User: I'm looking at the patch of the target that this nanobody covers. It is largely greasy, with aromatic and aliphatic side chains from a helix, neighbouring strands and loops, and a few charged and polar groups among them. The target is a DUF4391 domain-containing protein from Flavobacteriia, and the sequence I have may be only one domain of it.
Target sequence: MVNELLSKSLKLPSQCWVKQKLPKTFFKRNFELTISEKKFLDEGNIIQQMEVTALVNVETSNISTFKDEYVTYEEIIFITVQTTHEQFDRQKNKIVDFIHKFIPNPTVVILHDVKQLLFSVAEKRINQNDNSKSVVEKTYISKSISFENQDNATSKFLDELSFEKANKINLFNYYQHFIQCCIGLQTAQINGTFVARPYQRSKEDAYVMEEIETLKYSIAALENQAKKETQLTEMVFINTEINKHRSKIEELTNKLSK
Starting nanobody sequence: QVQLVESGGGLVQAGGSLRLSCTASGRTSGLQESAWFRQAPGKEREFLATVTELFRVTYYMDSVKGRFTISRDKGKNTVYLQMDSLKPEDTAVYYCTANRGFVEEWQYWGQGTQVTVSS

This is the structural model for those sequences.
Amino acid sequence: MVNELLSKSLKLPSQCWVKQKLPKTFFKRNFELTISEKKFLDEGNIIQQMEVTALVNVETSNISTFKDEYVTYEEIIFITVQTTHEQFDRQKNKIVDFIHKFIPNPTVVILHDVKQLLFSVAEKRINQNDNSKSVVEKTYISKSISFENQDNATSKFLDELSFEKANKINLFNYYQHFIQCCIGLQTAQINGTFVARPYQRSKEDAYVMEEIETLKYSIAALENQAKKETQLTEMVFINTEINKHRSKIEELTNKLSK
Amino acid sequence: QVQLVESGGGLVQAGGSLRLSCTASGRTSGLQESAWFRQAPGKEREFLATVTELFRVTYYMDSVKGRFTISRDKGKNTVYLQMDSLKPEDTAVYYCTANRGFVEEWQYWGQGTQVTVSS
């Protein structure tokens, strides 16, 4: 059950928990949605339910606010979104992007189906043309976590999300802790080990992981090209490029381990 | 039960300002969404602006954006509509509305307050 896992993992102060249903009409009523965004929201098997699960602010947590000319951290919102098992992998990026785009607050999105969940967090800045709105600069999505079968890295990740372990100097640092943990779980997919690294190192790791993914897509494209190629010299060239990319991936993977 | 009472309406010259108040009484805990509507003679009720407790989001129709400001004072259970640069076409009965939690339909309505903008 997602609620039981979140309670045991996050260990938020009792006054943080809200658990209030967030209907789709809230978005239609309070935001300017495009036609395609309305259609996406109205698809019954993509977003089945949304809930404001918890609020972390000065009053509920005693963690100080943080605000400068670029960012505002006065309230962190935990939103749980239910989807179907069929749609989970297909739609996960669109679902989390929709939430991060419209909710201006720093948000921890928990996407789940009947078997698994994932976390998503985002870095946002104040919209310079309208200070009441935000612009998403970067989105982070954890790997999926099974409710029943959790490996050692996943268990350490869930334990590290605990309110007691987070940096609580202010709400910006508290939210950064979730970013660090999400990135740490992503790197654990590559090197097998979960580590919650300092924020700046975690951001560097995220860019390294993006480069690895880009190289993997390039390799897949080159492999498909090689299947269609009949000239020997061109096949050798394609395989040489594949090997260069694989060597670069190995180099980048070693960087993540250090 | 929640009762909403609007106040602050009246007669004002074009270009002037008014501040409307909507005070909630009764079982006010859990009110999450508040809005202002208006209805001009012979016309349908028109949505103007919303404010939410959660997320602290405000939203305005284009016809009033930049001229009207919605706000709330949780301690006084009051929602305000500051109306600046008023025009004769802003003449209407102004209604406030509120919801407990997040619900599909607006639950509670005030009786309305008359705003008349003269040229």
How does the starting binder sit on that patch?

Reply: Numbering each chain sequentially as shown, the centre is the target's helix, with Phe26, Arg29 and Asn30. The binder's CDR2 does much of the covering. Its Phe55 reaches the target's Leu22, Phe26, Val52, Ile77 and Ile103, while its Val57 and Tyr59 lie near the target's Phe31. From CDR3, Phe102 covers the target's Gln20, Leu22, Pro23 and Phe26, and Trp106 rests on Arg29. In CDR1, Glu33 pairs with Arg29 by charge. Structures and outcomes alike are computed, not measured: each effect comes from comparing how a prediction model rates the interface with and without the change. Whether any of these designs really binds is unknown.

User: Then the starting design is our first reference. I would like to ask whether Glu105→Gly is bad news for the binding of the binder. Glu105 is in CDR3 and only grazes the target's Arg29.

Reply: No, it's good news: predicted binding improves, and the change is carried forward. Gly105 still only grazes Arg29, and the neighbouring Glu104 loses a backbone hydrogen bond to that same residue. The contacts therefore don't explain the gain. At most, they suggest that the Glu105 side chain was contributing little.

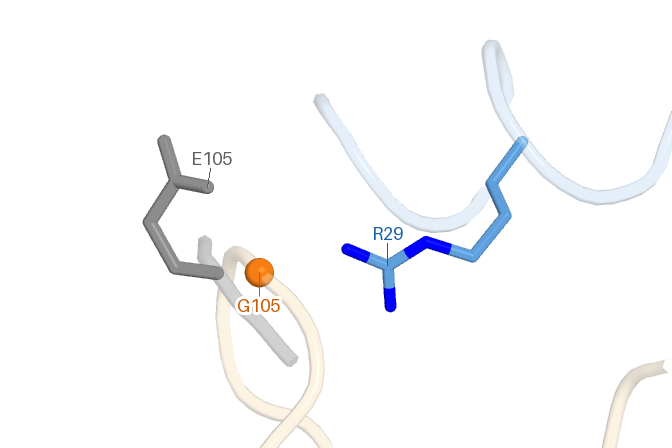
Glu105→Gly beside the target's Arg29, with the old side chain in gray, the new residue in orange and the target in blue. The close-ups each come from a single predicted structure, whose polar contacts are dashed; the text follows the consensus of the predictions, so the two can differ.

User: Assess whether Thr52→Val damages binding to the target. Thr52, in CDR2, has only slight contact with the target's Phe26 and Asn30.

Reply: It doesn't; binding is predicted to improve, so Val52 joins the reference. It now sits firmly against both Phe26 and Asn30. Glu104 regains its backbone hydrogen bond to Arg29, though it gives up a contact with the target's Pro23. A likely reason is that valine, similar in size to threonine but without its hydroxyl, is better suited to a greasy neighbour like Phe26.

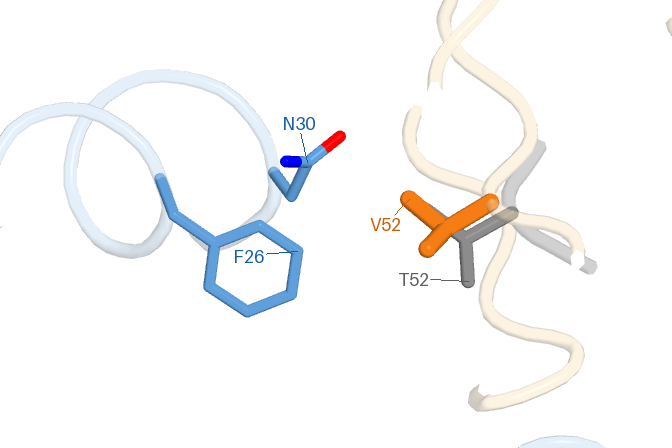
Thr52→Val in CDR2, shown with the target's Phe26 and Asn30.

User: Characterise the binding outcome of Leu31→Ile + Val103→Ala. Leu31, in CDR1, has no steady contact with the target. Val103, in CDR3, makes a backbone hydrogen bond to the target's Arg29.

Reply: Improved binding, by prediction, and both changes are kept. Ile31 still has no steady contact, and Ala103 keeps the backbone bond to Arg29, which doesn't depend on the side chain. Elsewhere, the binder's Glu33 now also touches the target's Phe26. Because the two changes came together, the gain can't be assigned to either one, and the contacts offer only a partial explanation.

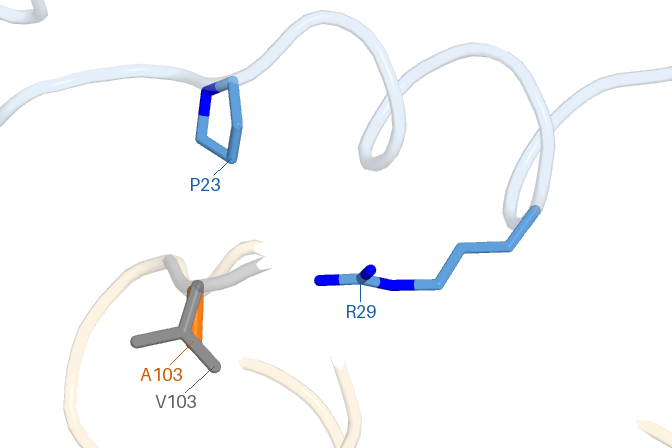
Val103→Ala in CDR3, shown with the target's Pro23 and Arg29.

User: Does Phe55→Val hurt the binder's binding? In the current reference, this CDR2 phenylalanine lies against the target's Phe26, Ile77, Ile103 and Pro104.

Reply: Yes, it's predicted to hurt binding badly, and the reference keeps Phe55. Val55 still meets Phe26 and Ile77 but no longer reaches Ile103 or Pro104. Glu104 also loses a backbone hydrogen bond to the target's Thr25. The probable cause is size: valine is too small to cover the greasy area that phenylalanine fills.

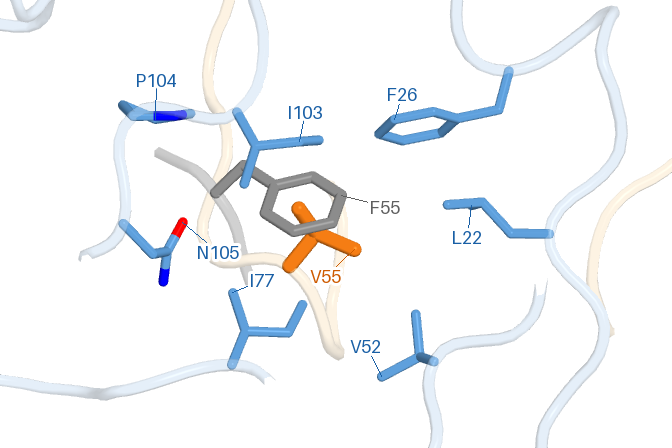
Phe55→Val in CDR2, shown with the target's Leu22, Phe26, Val52, Ile77, Ile103, Pro104 and Asn105.

User: Does Val52→Ala improve binding, or is it a liability? This is the binder's own Val52, which rests on the target's Phe26 and Asn30.

Reply: It's a predicted liability, a clear one though not among the largest, and Val52 stays. Ala52 holds on to Phe26 but lets go of Asn30. Phe55 picks up the target's Leu22, while Phe102 loses Gln20. The smaller alanine side chain probably leaves part of this spot uncovered.

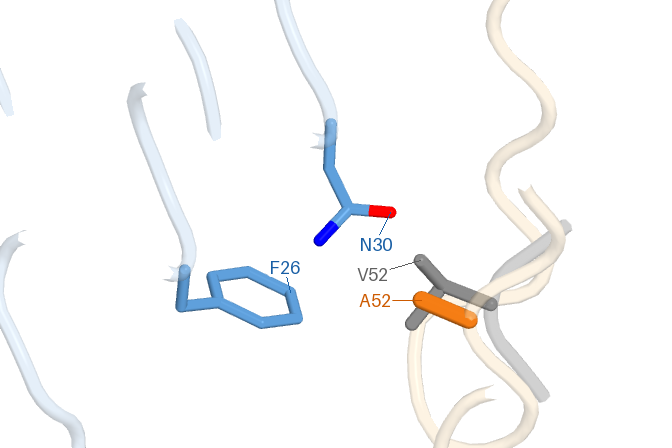
Val52→Ala in CDR2, shown with the target's Phe26 and Asn30.

User: I would like to ask whether Thr50→Gln is bad news for the binding of the binder. Thr50, in CDR2, touches the target's Asn30 and hydrogen-bonds to it.

Reply: Yes, it's bad news: the model expects a large loss, so Thr50 remains. Gln50 keeps a hydrogen bond to Asn30, but its neighbours suffer. Glu33 loses its contact with Phe26 and its hydrogen bond to Asn30, and the binder's Val52 comes away from Asn30 too. Glutamine is longer than threonine, and the extra bulk may disturb the residues around it.

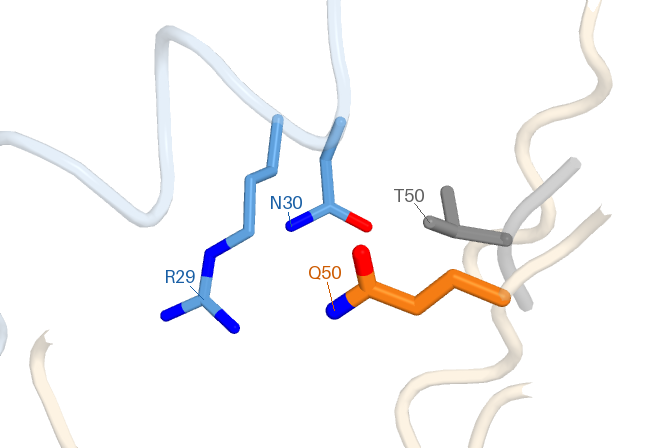
Thr50→Gln in CDR2, shown with the target's Arg29 and Asn30.

User: Assess whether Arg56→His + Phe102→Thr damages binding to the target. Arg56, in CDR2, forms a salt bridge with the target's Glu74. Phe102, in CDR3, covers Gln20, Leu22, Pro23 and Phe26.

Reply: It does; binding is predicted to suffer heavily, and neither change is adopted. The model no longer places this variant on the target with any confidence, so there are no new contacts to trust. Swapping a large aromatic for small, polar threonine on a greasy surface is a plausible contributor. Still, the pair was changed together, and the blame can't be divided.

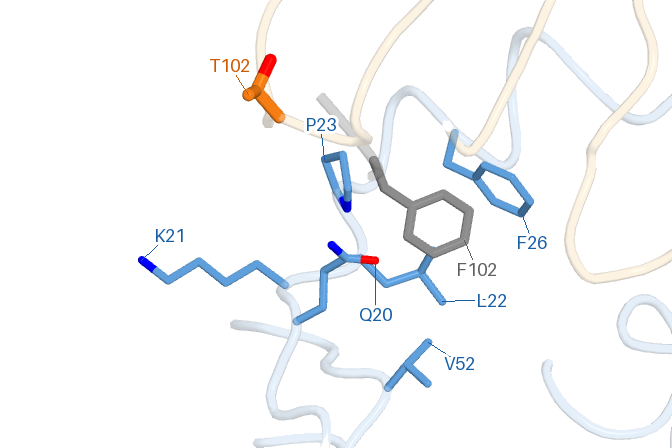
Phe102→Thr in CDR3, laid onto the earlier design's pose, with the target's Gln20, Lys21, Leu22, Pro23, Phe26 and Val52.

User: Characterise the binding outcome of Tyr59→Leu + Trp106→Glu. Tyr59, in CDR2, lies over the target's Asn30, Phe31 and Glu32, while Trp106, in CDR3, rests on Arg29.

Reply: Severely impaired binding, by prediction; the reference is unchanged. Again the model finds no placement it trusts, so the fate of either contact can't be read. The variant gives up two aromatic side chains at once, which may well matter, but nothing here separates one loss from the other.

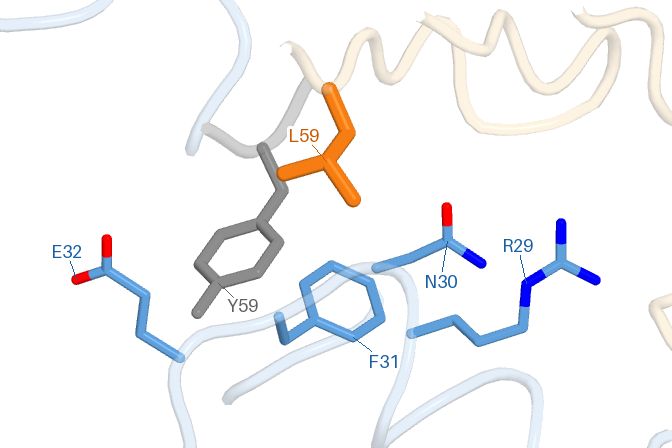
Tyr59→Leu in CDR2, shown with the target's Arg29, Asn30, Phe31 and Glu32.

User: Does Gly101→Ala hurt the binder's binding? Gly101 is in CDR3, just before Phe102, and makes only faint contact with the target's Gln20.

Reply: Yes, the predicted harm is large, and Gly101 stays. Oddly, Ala101 makes a fuller contact with Gln20 than glycine did, so the contacts don't account for the loss. One possibility is that even one added methyl group is too much here.

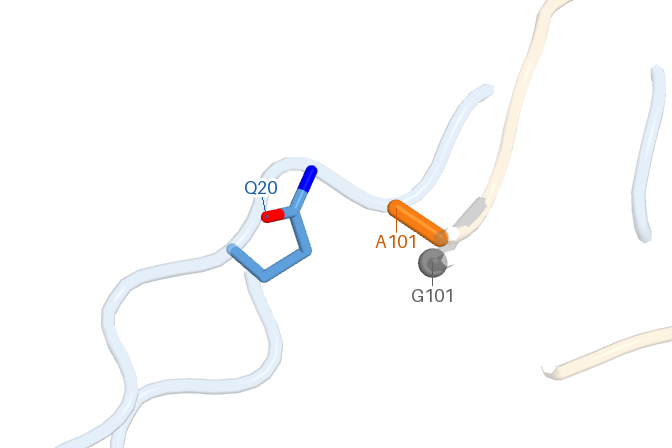
Gly101→Ala in CDR3, shown with the target's Gln20.

User: Does Phe55→Leu improve binding, or is it a liability? Phe55 still lies against the target's Phe26, Ile77, Ile103 and Pro104.

Reply: It's a liability, and a heavy one by prediction, so Phe55 is retained. Leu55 keeps Phe26 and Ile77 and gains a backbone hydrogen bond to the target's Asn105, but Ile103 and Pro104 are lost, just as with valine. The binder's Leu54 also drops Ile77, and its Lys65 comes near the target's Lys133, a like charge. Leucine is greasy but lacks the aromatic ring, which seems to be what this position needs.

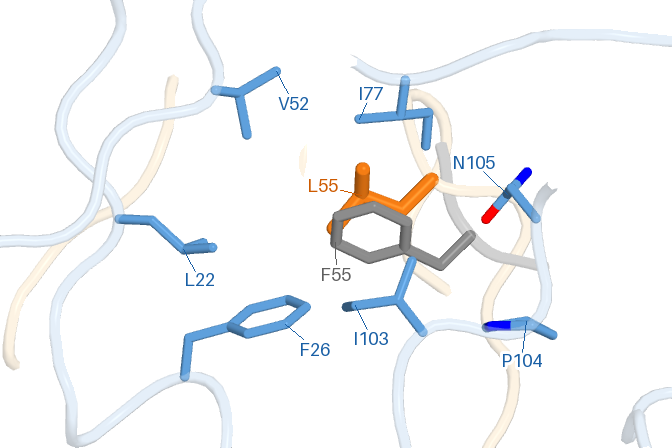
Phe55→Leu in CDR2, shown with the target's Leu22, Phe26, Val52, Ile77, Ile103, Pro104 and Asn105.

User: I would like to ask whether Val52→Ser is bad news for the binding of the binder. The binder's Val52 touches the target's Phe26 and Asn30.

Reply: Yes, it's bad news: predicted binding is clearly worse, and Val52 holds its place. Ser52 keeps Phe26 but loses Asn30, while Phe55 gains Leu22, much as in the alanine variant. Serine is both smaller and more polar than valine, and either difference could weaken the fit.

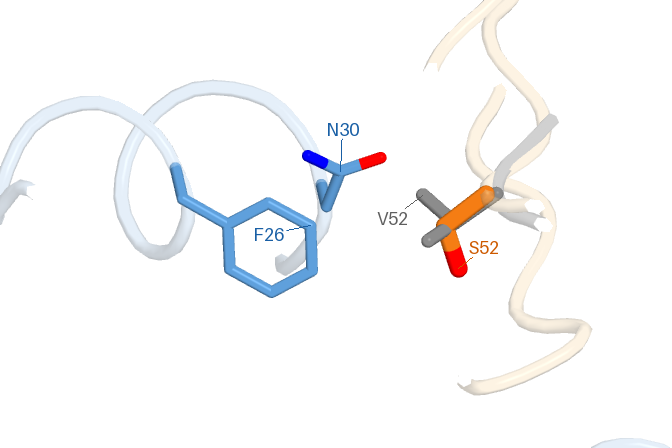
Val52→Ser in CDR2, shown with the target's Phe26 and Asn30.

User: Assess whether Val57→Ala + Phe102→Ile damages binding to the target. Val57, in CDR2, touches the target's Phe31 and Pro104; Phe102 covers Gln20, Leu22, Pro23 and Phe26.

Reply: It does; the predicted loss is large, and the reference keeps both original residues. Ala57 has no steady contact, and Ile102 retains all of its predecessor's partners except Leu22. Leu54 gains the target's Val18 and Gln20, and Phe55 gains the target's Val52. Against that, Glu33 loses Phe26, and both Glu33 and Thr50 lose their hydrogen bonds to Asn30. Both new side chains are smaller, so reduced greasy cover is a fair inference, but the two effects can't be told apart.

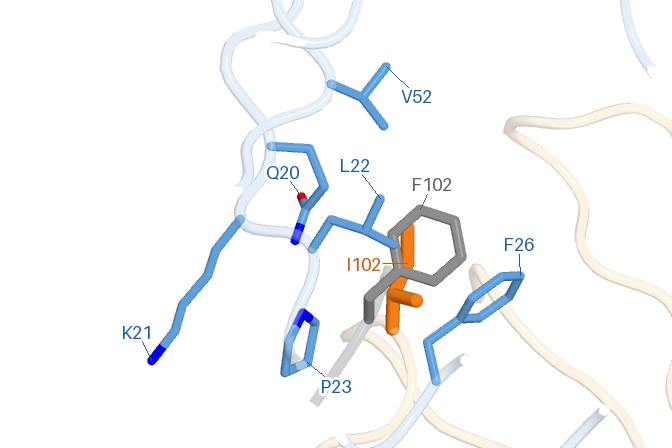
Phe102→Ile in CDR3, shown with the target's Gln20, Lys21, Leu22, Pro23, Phe26 and Val52.

User: Characterise the binding outcome of Thr50→Trp. Thr50 touches and hydrogen-bonds to the target's Asn30.

Reply: Strongly impaired binding, by prediction, so Thr50 stays. The model doesn't settle on a trustworthy placement, and no replacement contacts can be described. Tryptophan is far bulkier than threonine, so crowding is the likeliest reason, in keeping with the glutamine result.

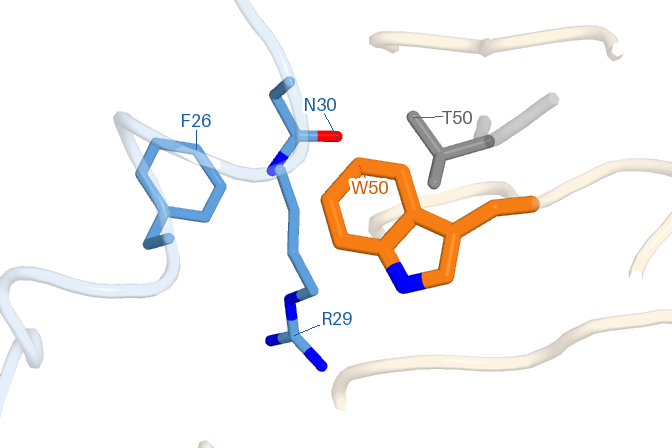
Thr50→Trp in CDR2, shown with the target's Phe26, Arg29 and Asn30.

User: Does Val52→Tyr hurt the binder's binding? Val52 is still the binder residue resting on the target's Phe26 and Asn30.

Reply: Yes, it's predicted to hurt binding badly, and the reference stands. Tyr52 keeps both contacts and even adds a hydrogen bond to Asn30. Leu54 gains Val18, Phe55 gains the target's Val52, and Lys65 forms a salt bridge with the target's Asp130. But Glu33 loses its contact with Phe26 and its hydrogen bond to Asn30, and Leu54 loses Ile77. Tyrosine is probably too large here, costing its neighbours more than it brings.

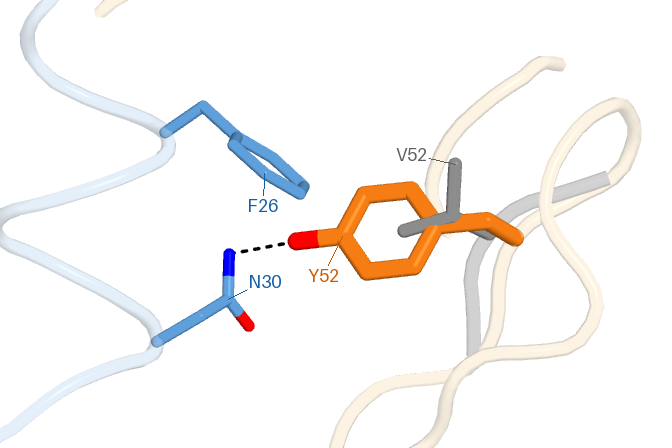
Val52→Tyr in CDR2, with the old binder laid onto the new pose and the target's Phe26 and Asn30 drawn.

User: Which design comes out best overall?

Reply: The one carrying Leu31→Ile, Thr52→Val, Val103→Ala and Glu105→Gly. Its predicted binding is much better than the starting design's, and the model is confident of the interface.
Best design sequence: QVQLVESGGGLVQAGGSLRLSCTASGRTSGIQESAWFRQAPGKEREFLATVVELFRVTYYMDSVKGRFTISRDKGKNTVYLQMDSLKPEDTAVYYCTANRGFAEGWQYWGQGTQVTVSS

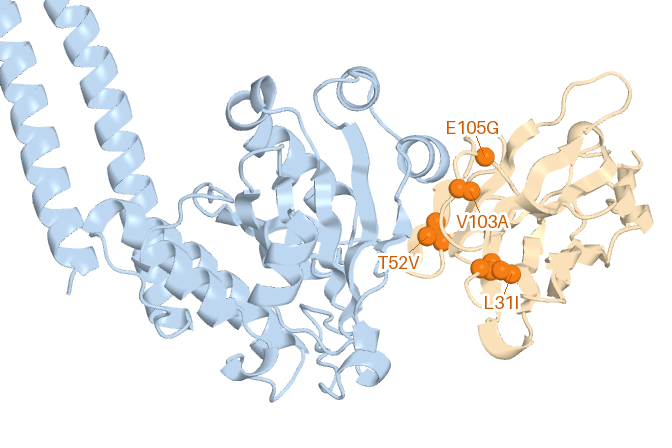
The whole final complex, with the target in pale blue, the binder in pale orange and the side chains that differ from the start as orange spheres.

User: So what does this target want from a binder?

Reply: The predictions favor a greasy CDR2 fitted closely around the target's Phe26. Position 55 needs phenylalanine, since neither valine nor leucine holds Ile103 and Pro104. Position 52 wants a mid-sized, nonpolar side chain: valine does better than threonine, alanine, serine or tyrosine. Position 50 favors small threonine beside Asn30, and longer or bulkier replacements are best avoided.

In CDR3, glycine is favored at 101 and also at 105, though the contacts explain neither preference. Phe102 appears valuable for its broad greasy cover, but it was only ever changed alongside Arg56 or Val57, so its own share is uncertain. The same caution applies to Tyr59 and Trp106, which were replaced together; keeping both aromatics is the safer choice. Ile31 and Ala103 are favored as a pair, with their separate effects unknown.

Glu33 was never changed itself, but its charge matches Arg29, and several of the poorer variants lose its contacts with Phe26 or Asn30. The broader lesson is that a new contact or hydrogen bond isn't enough if it disturbs neighbours that already fit.